Biochemist: The target is a DUF2164 domain-containing protein, with this sequence: MTIELDKEVRKEAAASIERYFREKMDEPIGNIAAAGLLSFFLEEIGPVVYNQAVADVQERMKARLEELQARVEELDIEVHEEPFQYWRKFERPHKAK

The starting design is a 90-residue minibinder: SRRRRRRRRRRILLRQKAQVQGRIRNADFLHGRLMEWATRNYDAAIANGNDSEAQDYLRIMRFGEQFFPELLRQLYARLDEINRELAALS

Structural biologist: All structures and outcomes here are computed rather than measured, so real binding may differ.

Biochemist: Is the first trial, R59Q in the binder's second helix, an upgrade on the start?

Structural biologist: No, it's predicted to be a sideways move, so the start remains the baseline. Q59 lies against target F21, E27 and I29 and hydrogen-bonds to the E27 backbone, but the starting design has no reliable placement to compare with.

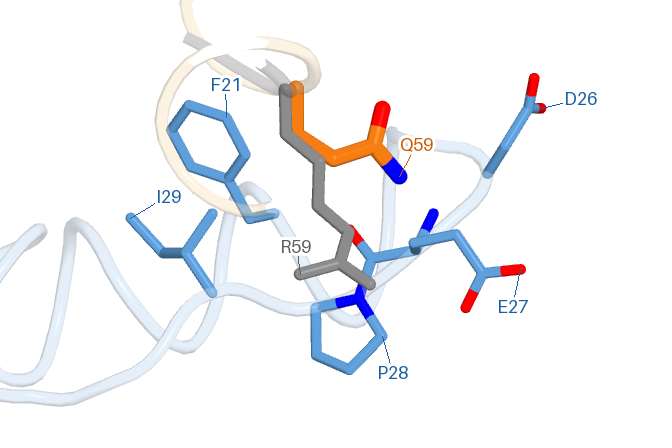
R59Q near target F21, E27 and I29, with the old side chain gray, the new one orange and target residues blue. The close-ups each come from a single predicted structure, whose polar contacts are dashed; the text follows the consensus of the predictions, so the two can differ.

Biochemist: Does Q16R, in the first helix, help or hurt?

Structural biologist: It helps predicted binding and becomes the baseline. R16 makes no consistent contact with the target, so its contacts don't explain the gain.

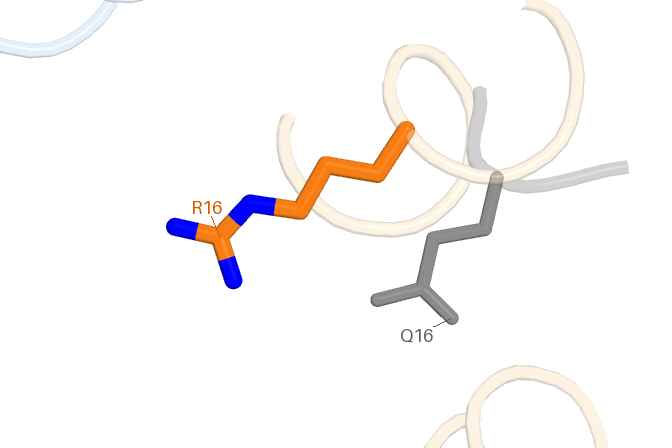
Q16R, with no target residue near enough to draw.

Biochemist: Do R8H and W37I in helix 1, with E53W in helix 2, compromise binding?

Structural biologist: Yes, severely, in the model. R8 had rested on target E66 and A70, and W37 on G36, L37 and F40, while E53 only grazed I32. Now the binder can't be placed reliably, and no single mutation can be blamed.

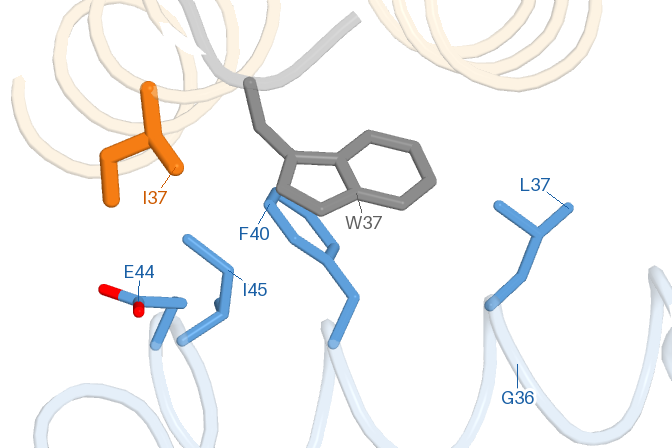
W37I beside target G36, L37 and F40.

Biochemist: In which direction do R33I, R59I and I60A push binding?

Structural biologist: Sharply downward, by prediction, leaving the pose uncertain. Binder R33 had packed against target F40 and formed a salt bridge with E44. On helix 2, R59 had gripped the target's E27 to I29 loop, and I60 had touched F21, I29 and L37. Lost polar bonds and lost hydrophobic bulk could both contribute.

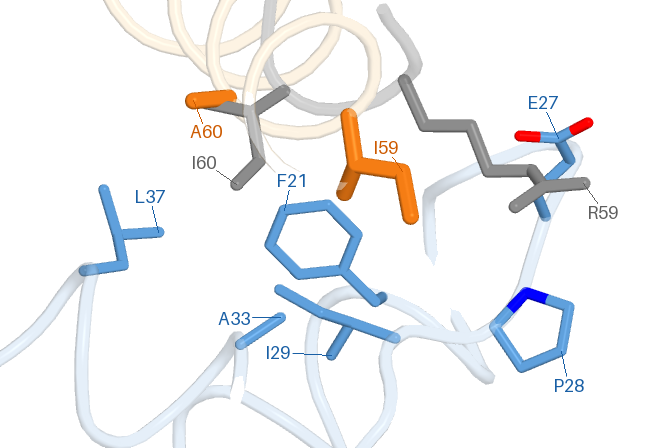
R59I and I60A near target F21, E27, I29 and L37.

Biochemist: Does Y57F in helix 2 weaken or strengthen the association?

Structural biologist: It weakens the computed association. Y57 leans on target A33, whereas F57 has no lasting contact. The hydroxyl may help position the ring, though it shows no hydrogen bond to the target.

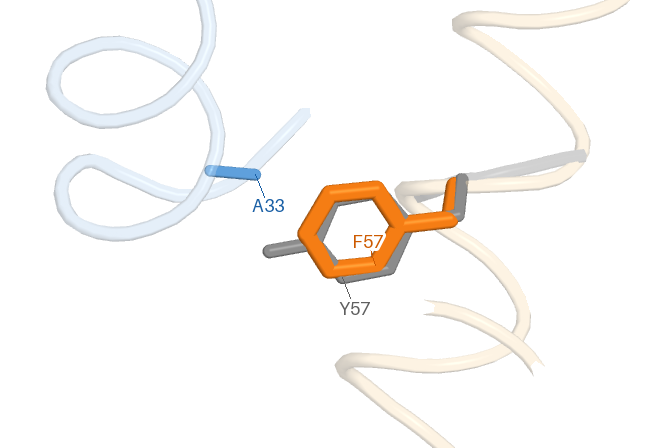
Y57F beside target A33.

Biochemist: Would R23Y in helix 1 strengthen the binder's grip?

Structural biologist: No, the predicted grip weakens. Tyrosine trades a salt bridge with target D56 for a hydrogen bond and packs against Q52 and D56. Meanwhile, binder R8 loses target E66 and binder R15 loses target E59, so in this background the cost may lie farther along the helix.

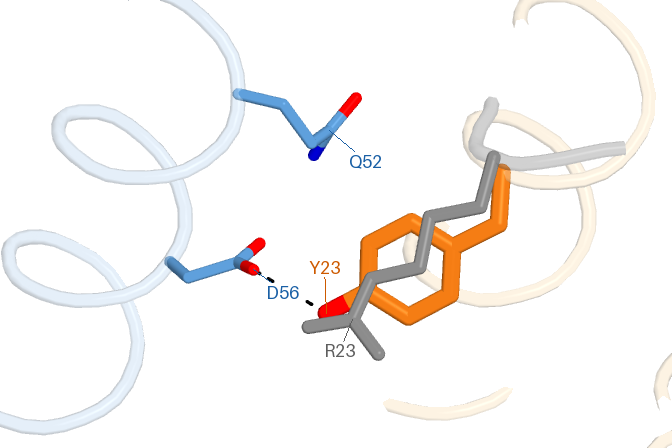
R23Y beside target Q52 and D56.

Biochemist: Is R23Y an upgrade when combined with R8Q and L30E?

Structural biologist: No, it's a predicted downgrade. Q8 only brushes target E66, Y23 has no stable partner, and binder R15 and Q19 lose contacts, although F63 gains target F41. L30 had nestled against target I45 and V48; E30 instead sits near the target's E44, which probably repels it.

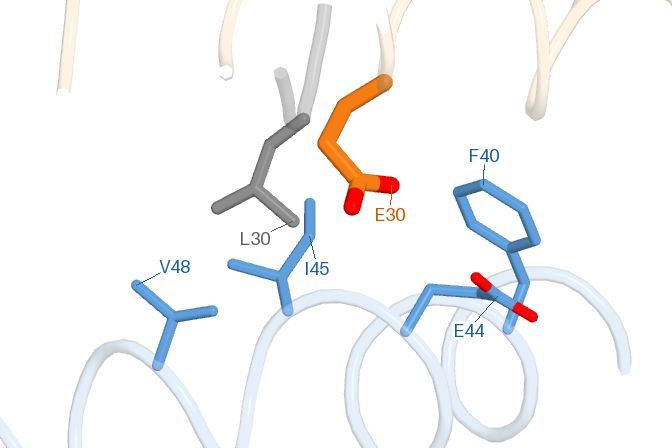
L30E near target E44, I45 and V48.

Biochemist: Does R23H alone help or hurt?

Structural biologist: It hurts in the model, and the placement becomes unreliable. Histidine is shorter and mostly neutral, so it probably can't replace arginine's salt bridge to target D56.

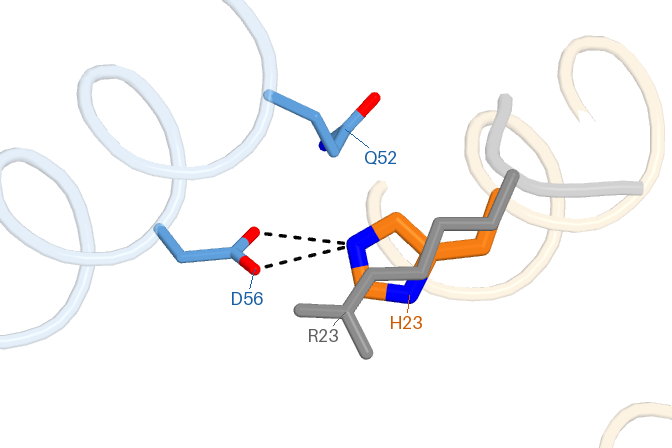
R23H beside target Q52 and D56.

Biochemist: Does L34D in helix 1 compromise binding?

Structural biologist: Yes, predicted binding falls steeply, with no convincing pose left. L34 had packed against target F40. A carboxylate is costly to strip of water, which likely makes it a poor neighbor for that nonpolar ring.

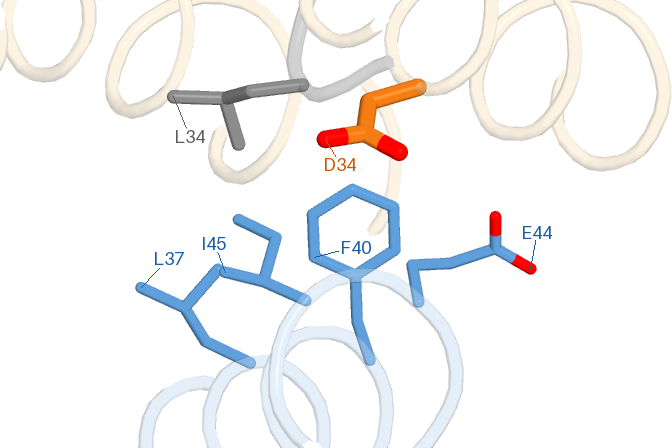
L34D near target L37, F40 and E44.

Biochemist: Which way does Q19M in helix 1 push binding?

Structural biologist: Strongly upward, in the prediction, so it joins Q16R in the baseline. Q19 had hydrogen-bonded to target D56 and the A55 backbone while touching E59. Methionine packs against all of them, and binder R16 now forms a salt bridge with target E59. A flexible nonpolar chain seems to suit this spot, since even acidic residues offer carbon surface.

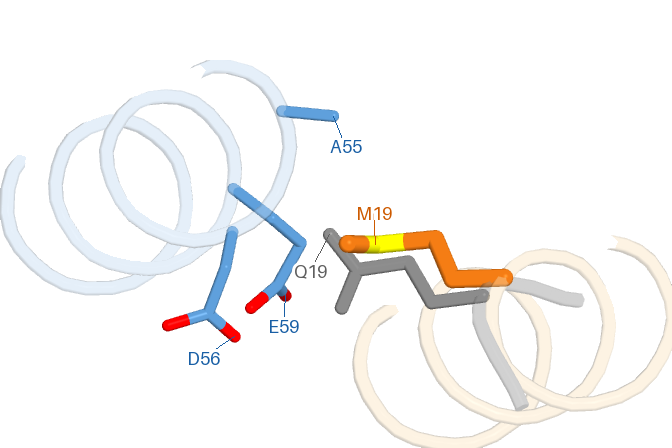
Q19M beside target A55, D56 and E59.

Biochemist: Does N50D weaken or strengthen the association?

Structural biologist: It's expected to do neither, and isn't kept. This position is in the binder's loop, and neither side chain steadily engages the target.

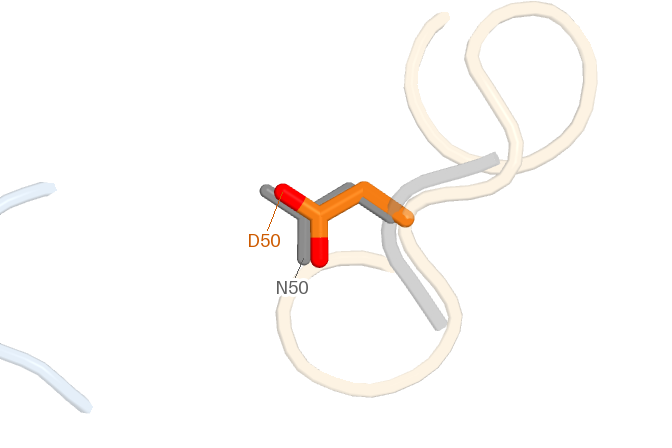
N50D, with no target residue within drawing range.

Biochemist: Would I12L, M19R and L34A together tighten the grip?

Structural biologist: No, the modelled grip is far weaker and the pose is in doubt. I12 had touched target A63, M19 the patch around target A55, and L34 target F40. Disturbing hydrophobic packing all along helix 1 is a plausible cause, but the effects can't be separated.

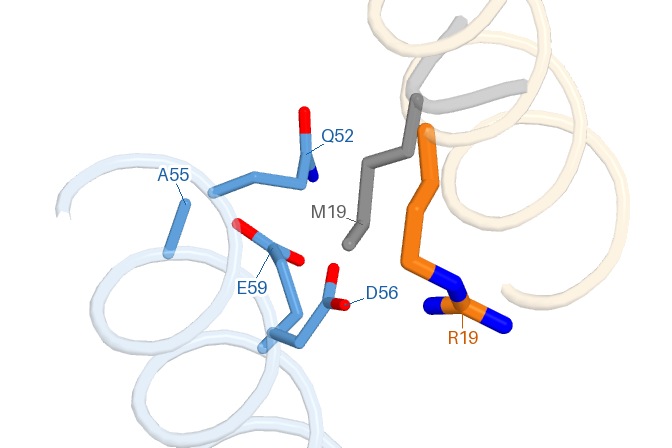
M19R near target A55, D56 and E59.

Biochemist: Is F63V in helix 2 an upgrade?

Structural biologist: No, predicted binding is about level, so F63 stays. Valine keeps target F21 and M25 and exchanges Y20 for E27, suggesting that a smaller hydrophobic side chain can serve here.

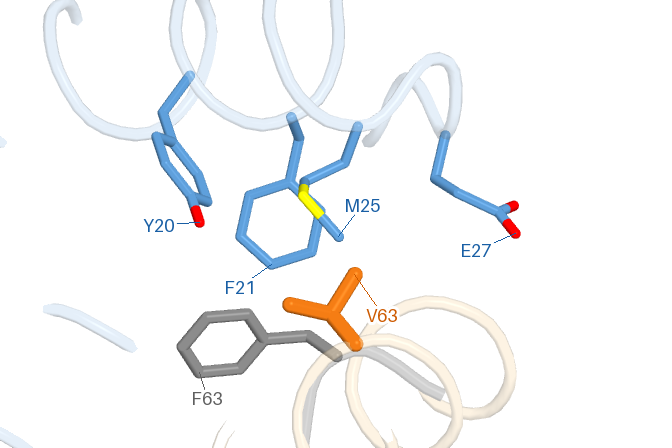
F63V near target Y20, F21, M25 and E27.

Biochemist: Do R16A, N26M, L34M and R59I help or hurt?

Structural biologist: They hurt predicted binding badly. A16 loses the salt bridge to target E59, M26 the hydrogen bond to target Q52, and I59 the bond to the target's P28 backbone. M34 still meets target F40, but binder M19 and R23 lose packing. The missing polar links may matter collectively.

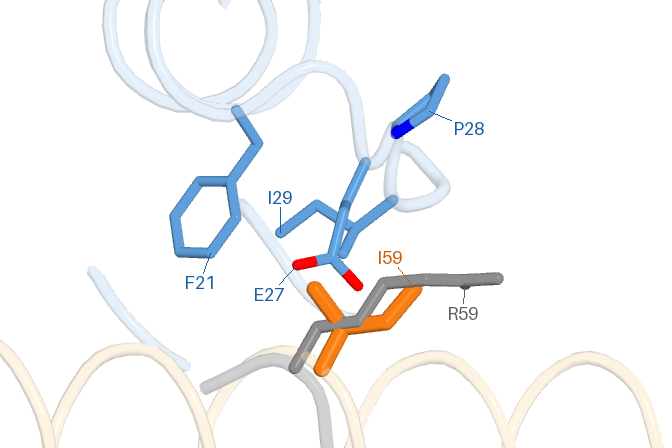
R59I near target F21, E27, P28 and I29.

Biochemist: Does R15K in helix 1 compromise binding?

Structural biologist: Yes, the computed loss is large. R15 forms salt bridges with target E59 and E66, despite the nearby positive K62. Lysine merely rests against E59, while binder R16 loses that same partner and L30 loses target V48. Charge alone seems insufficient; arginine's reach and broad guanidinium group probably let it span the glutamates.

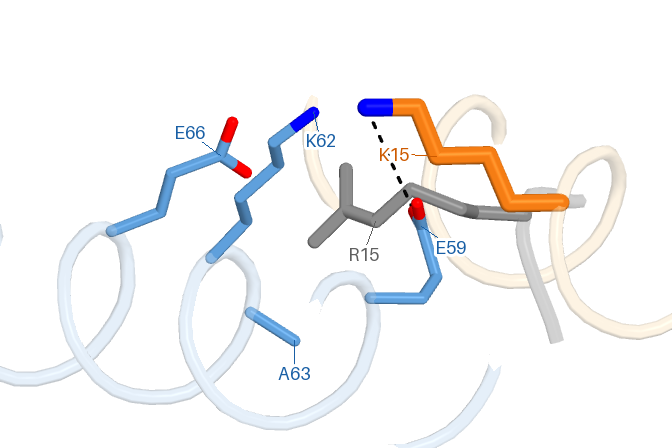
R15K near target E59, K62 and E66.

Biochemist: Where do L34F, W37F and Q55R take binding?

Structural biologist: Upward, in the model, and all three enter the baseline. F34 reaches target L37 as well as F40, F37 keeps tryptophan's contacts with target G36, L37 and F40, and position 55 stays off the interface. Binder R23, R59 and I60 also gain contacts. Better aromatic packing is plausible, though no mutation is isolated.

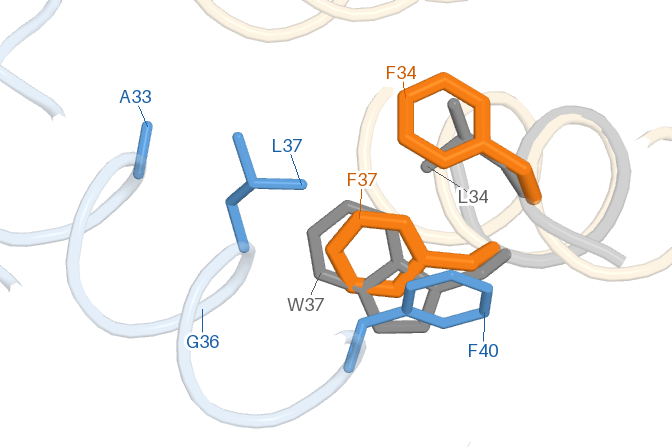
W37F and L34F beside target G36, L37 and F40.

Biochemist: Do R23Y, R59Q, L71W and L75H weaken or strengthen the association?

Structural biologist: They strengthen the predicted association and are all carried forward. On helix 2, W71 reaches target I45 and V49 and H75 skims Q52, where neither leucine held a contact. Y23 again swaps the salt bridge to target D56 for a hydrogen bond, and Q59 gains target F21 but gives up P28. Elsewhere, binder S1, F63 and Q66 gain contacts, while M19 and R62 lose some. Earlier, R23Y alone hurt and R59Q was neutral, so W71 is a tempting explanation, but the background has changed too.

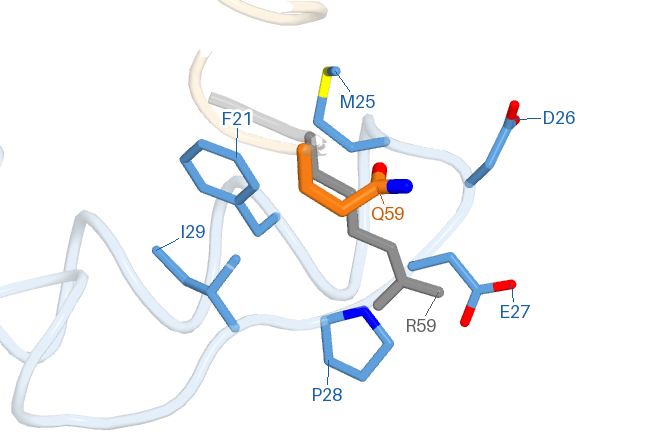
R59Q near target F21, E27, P28 and I29.

Biochemist: Would R8N, M19A, Y23H and D56Y strengthen the binder's grip?

Structural biologist: No, it's expected to be much weaker. N8 lets go of target E66, E67 and A70, and A19 of target A55 and E59, though H23 still hydrogen-bonds to target D56. Replacing the binder's own D56, on helix 2, loses target I29 and a bond to the G30 backbone. New contacts from binder Q59 and F67 apparently don't compensate.

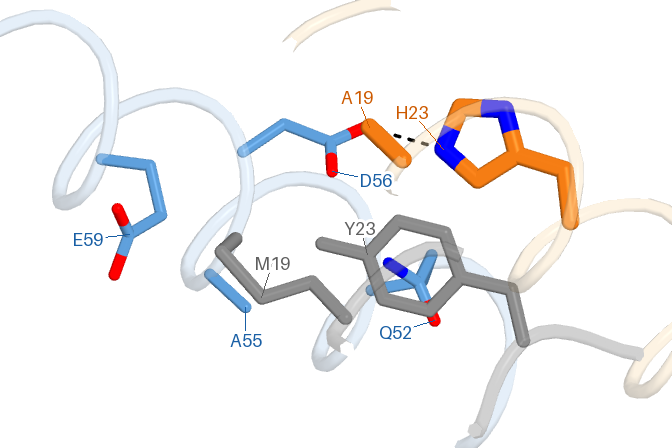
Y23H and M19A near target Q52, A55, D56 and E59.

Biochemist: Are N26V, R33M and D56M an upgrade?

Structural biologist: No, they're a major predicted downgrade, with no dependable pose. The nonpolar replacements can't reproduce N26's hydrogen bond to target Q52, R33's salt bridge to target E44, or binder D56's bond to the target's G30 backbone. Any of these losses could be responsible.

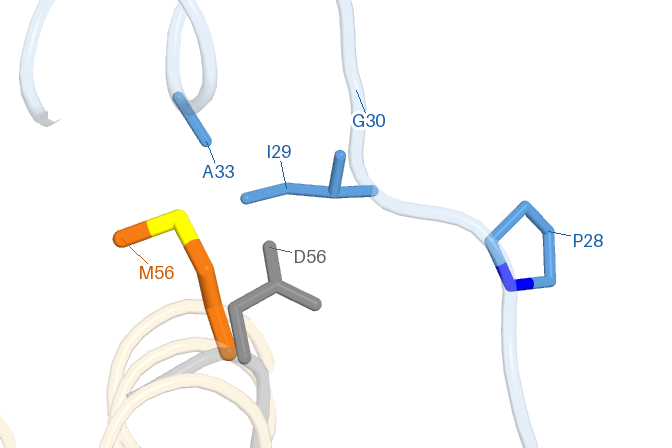
Binder D56M near target I29, G30 and A33.

Biochemist: Which design is best overall?

Structural biologist: The one carrying Q16R, Q19M, R23Y, L34F, W37F, Q55R, R59Q, L71W and L75H, predicted to bind far better than the start: SRRRRRRRRRRILLRRKAMVQGYIRNADFLHGRFMEFATRNYDAAIANGNDSEARDYLQIMRFGEQFFPEWLRQHYARLDEINRELAALS

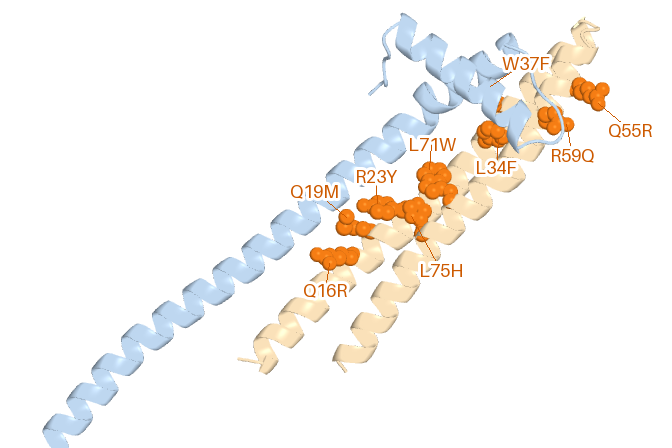
The final complex, with the target pale blue, the binder pale orange and side chains that differ from the start as orange spheres.

Biochemist: So what does this target want from a binder?

Structural biologist: The predictions favor two helices with hydrophobic packing flanked by polar links. The clearest evidence is on helix 1: arginine at 15 and 16 facing the target's acidic E59 and E66 stretch, methionine at 19 over target A55, and a hydrophobic residue at 34 against target F40. On helix 2, tyrosine is favored at 57, while 63 tolerates valine.

Combined mutations give less certain support to aromatics at binder positions 34, 37 and 71 and aliphatic side chains at 30 and 60, covering target F21, L37, F40, I45, V48 and V49. They also suggest keeping binder R8, N26, R33 and D56. Position 23 appears to depend on its background, with tyrosine accepted only alongside other changes.

The predictions disfavor acidic residues at binder 34 and probably 30, lysine at 15, histidine at 23, and combinations that shrink the packing residues or strip away the polar links.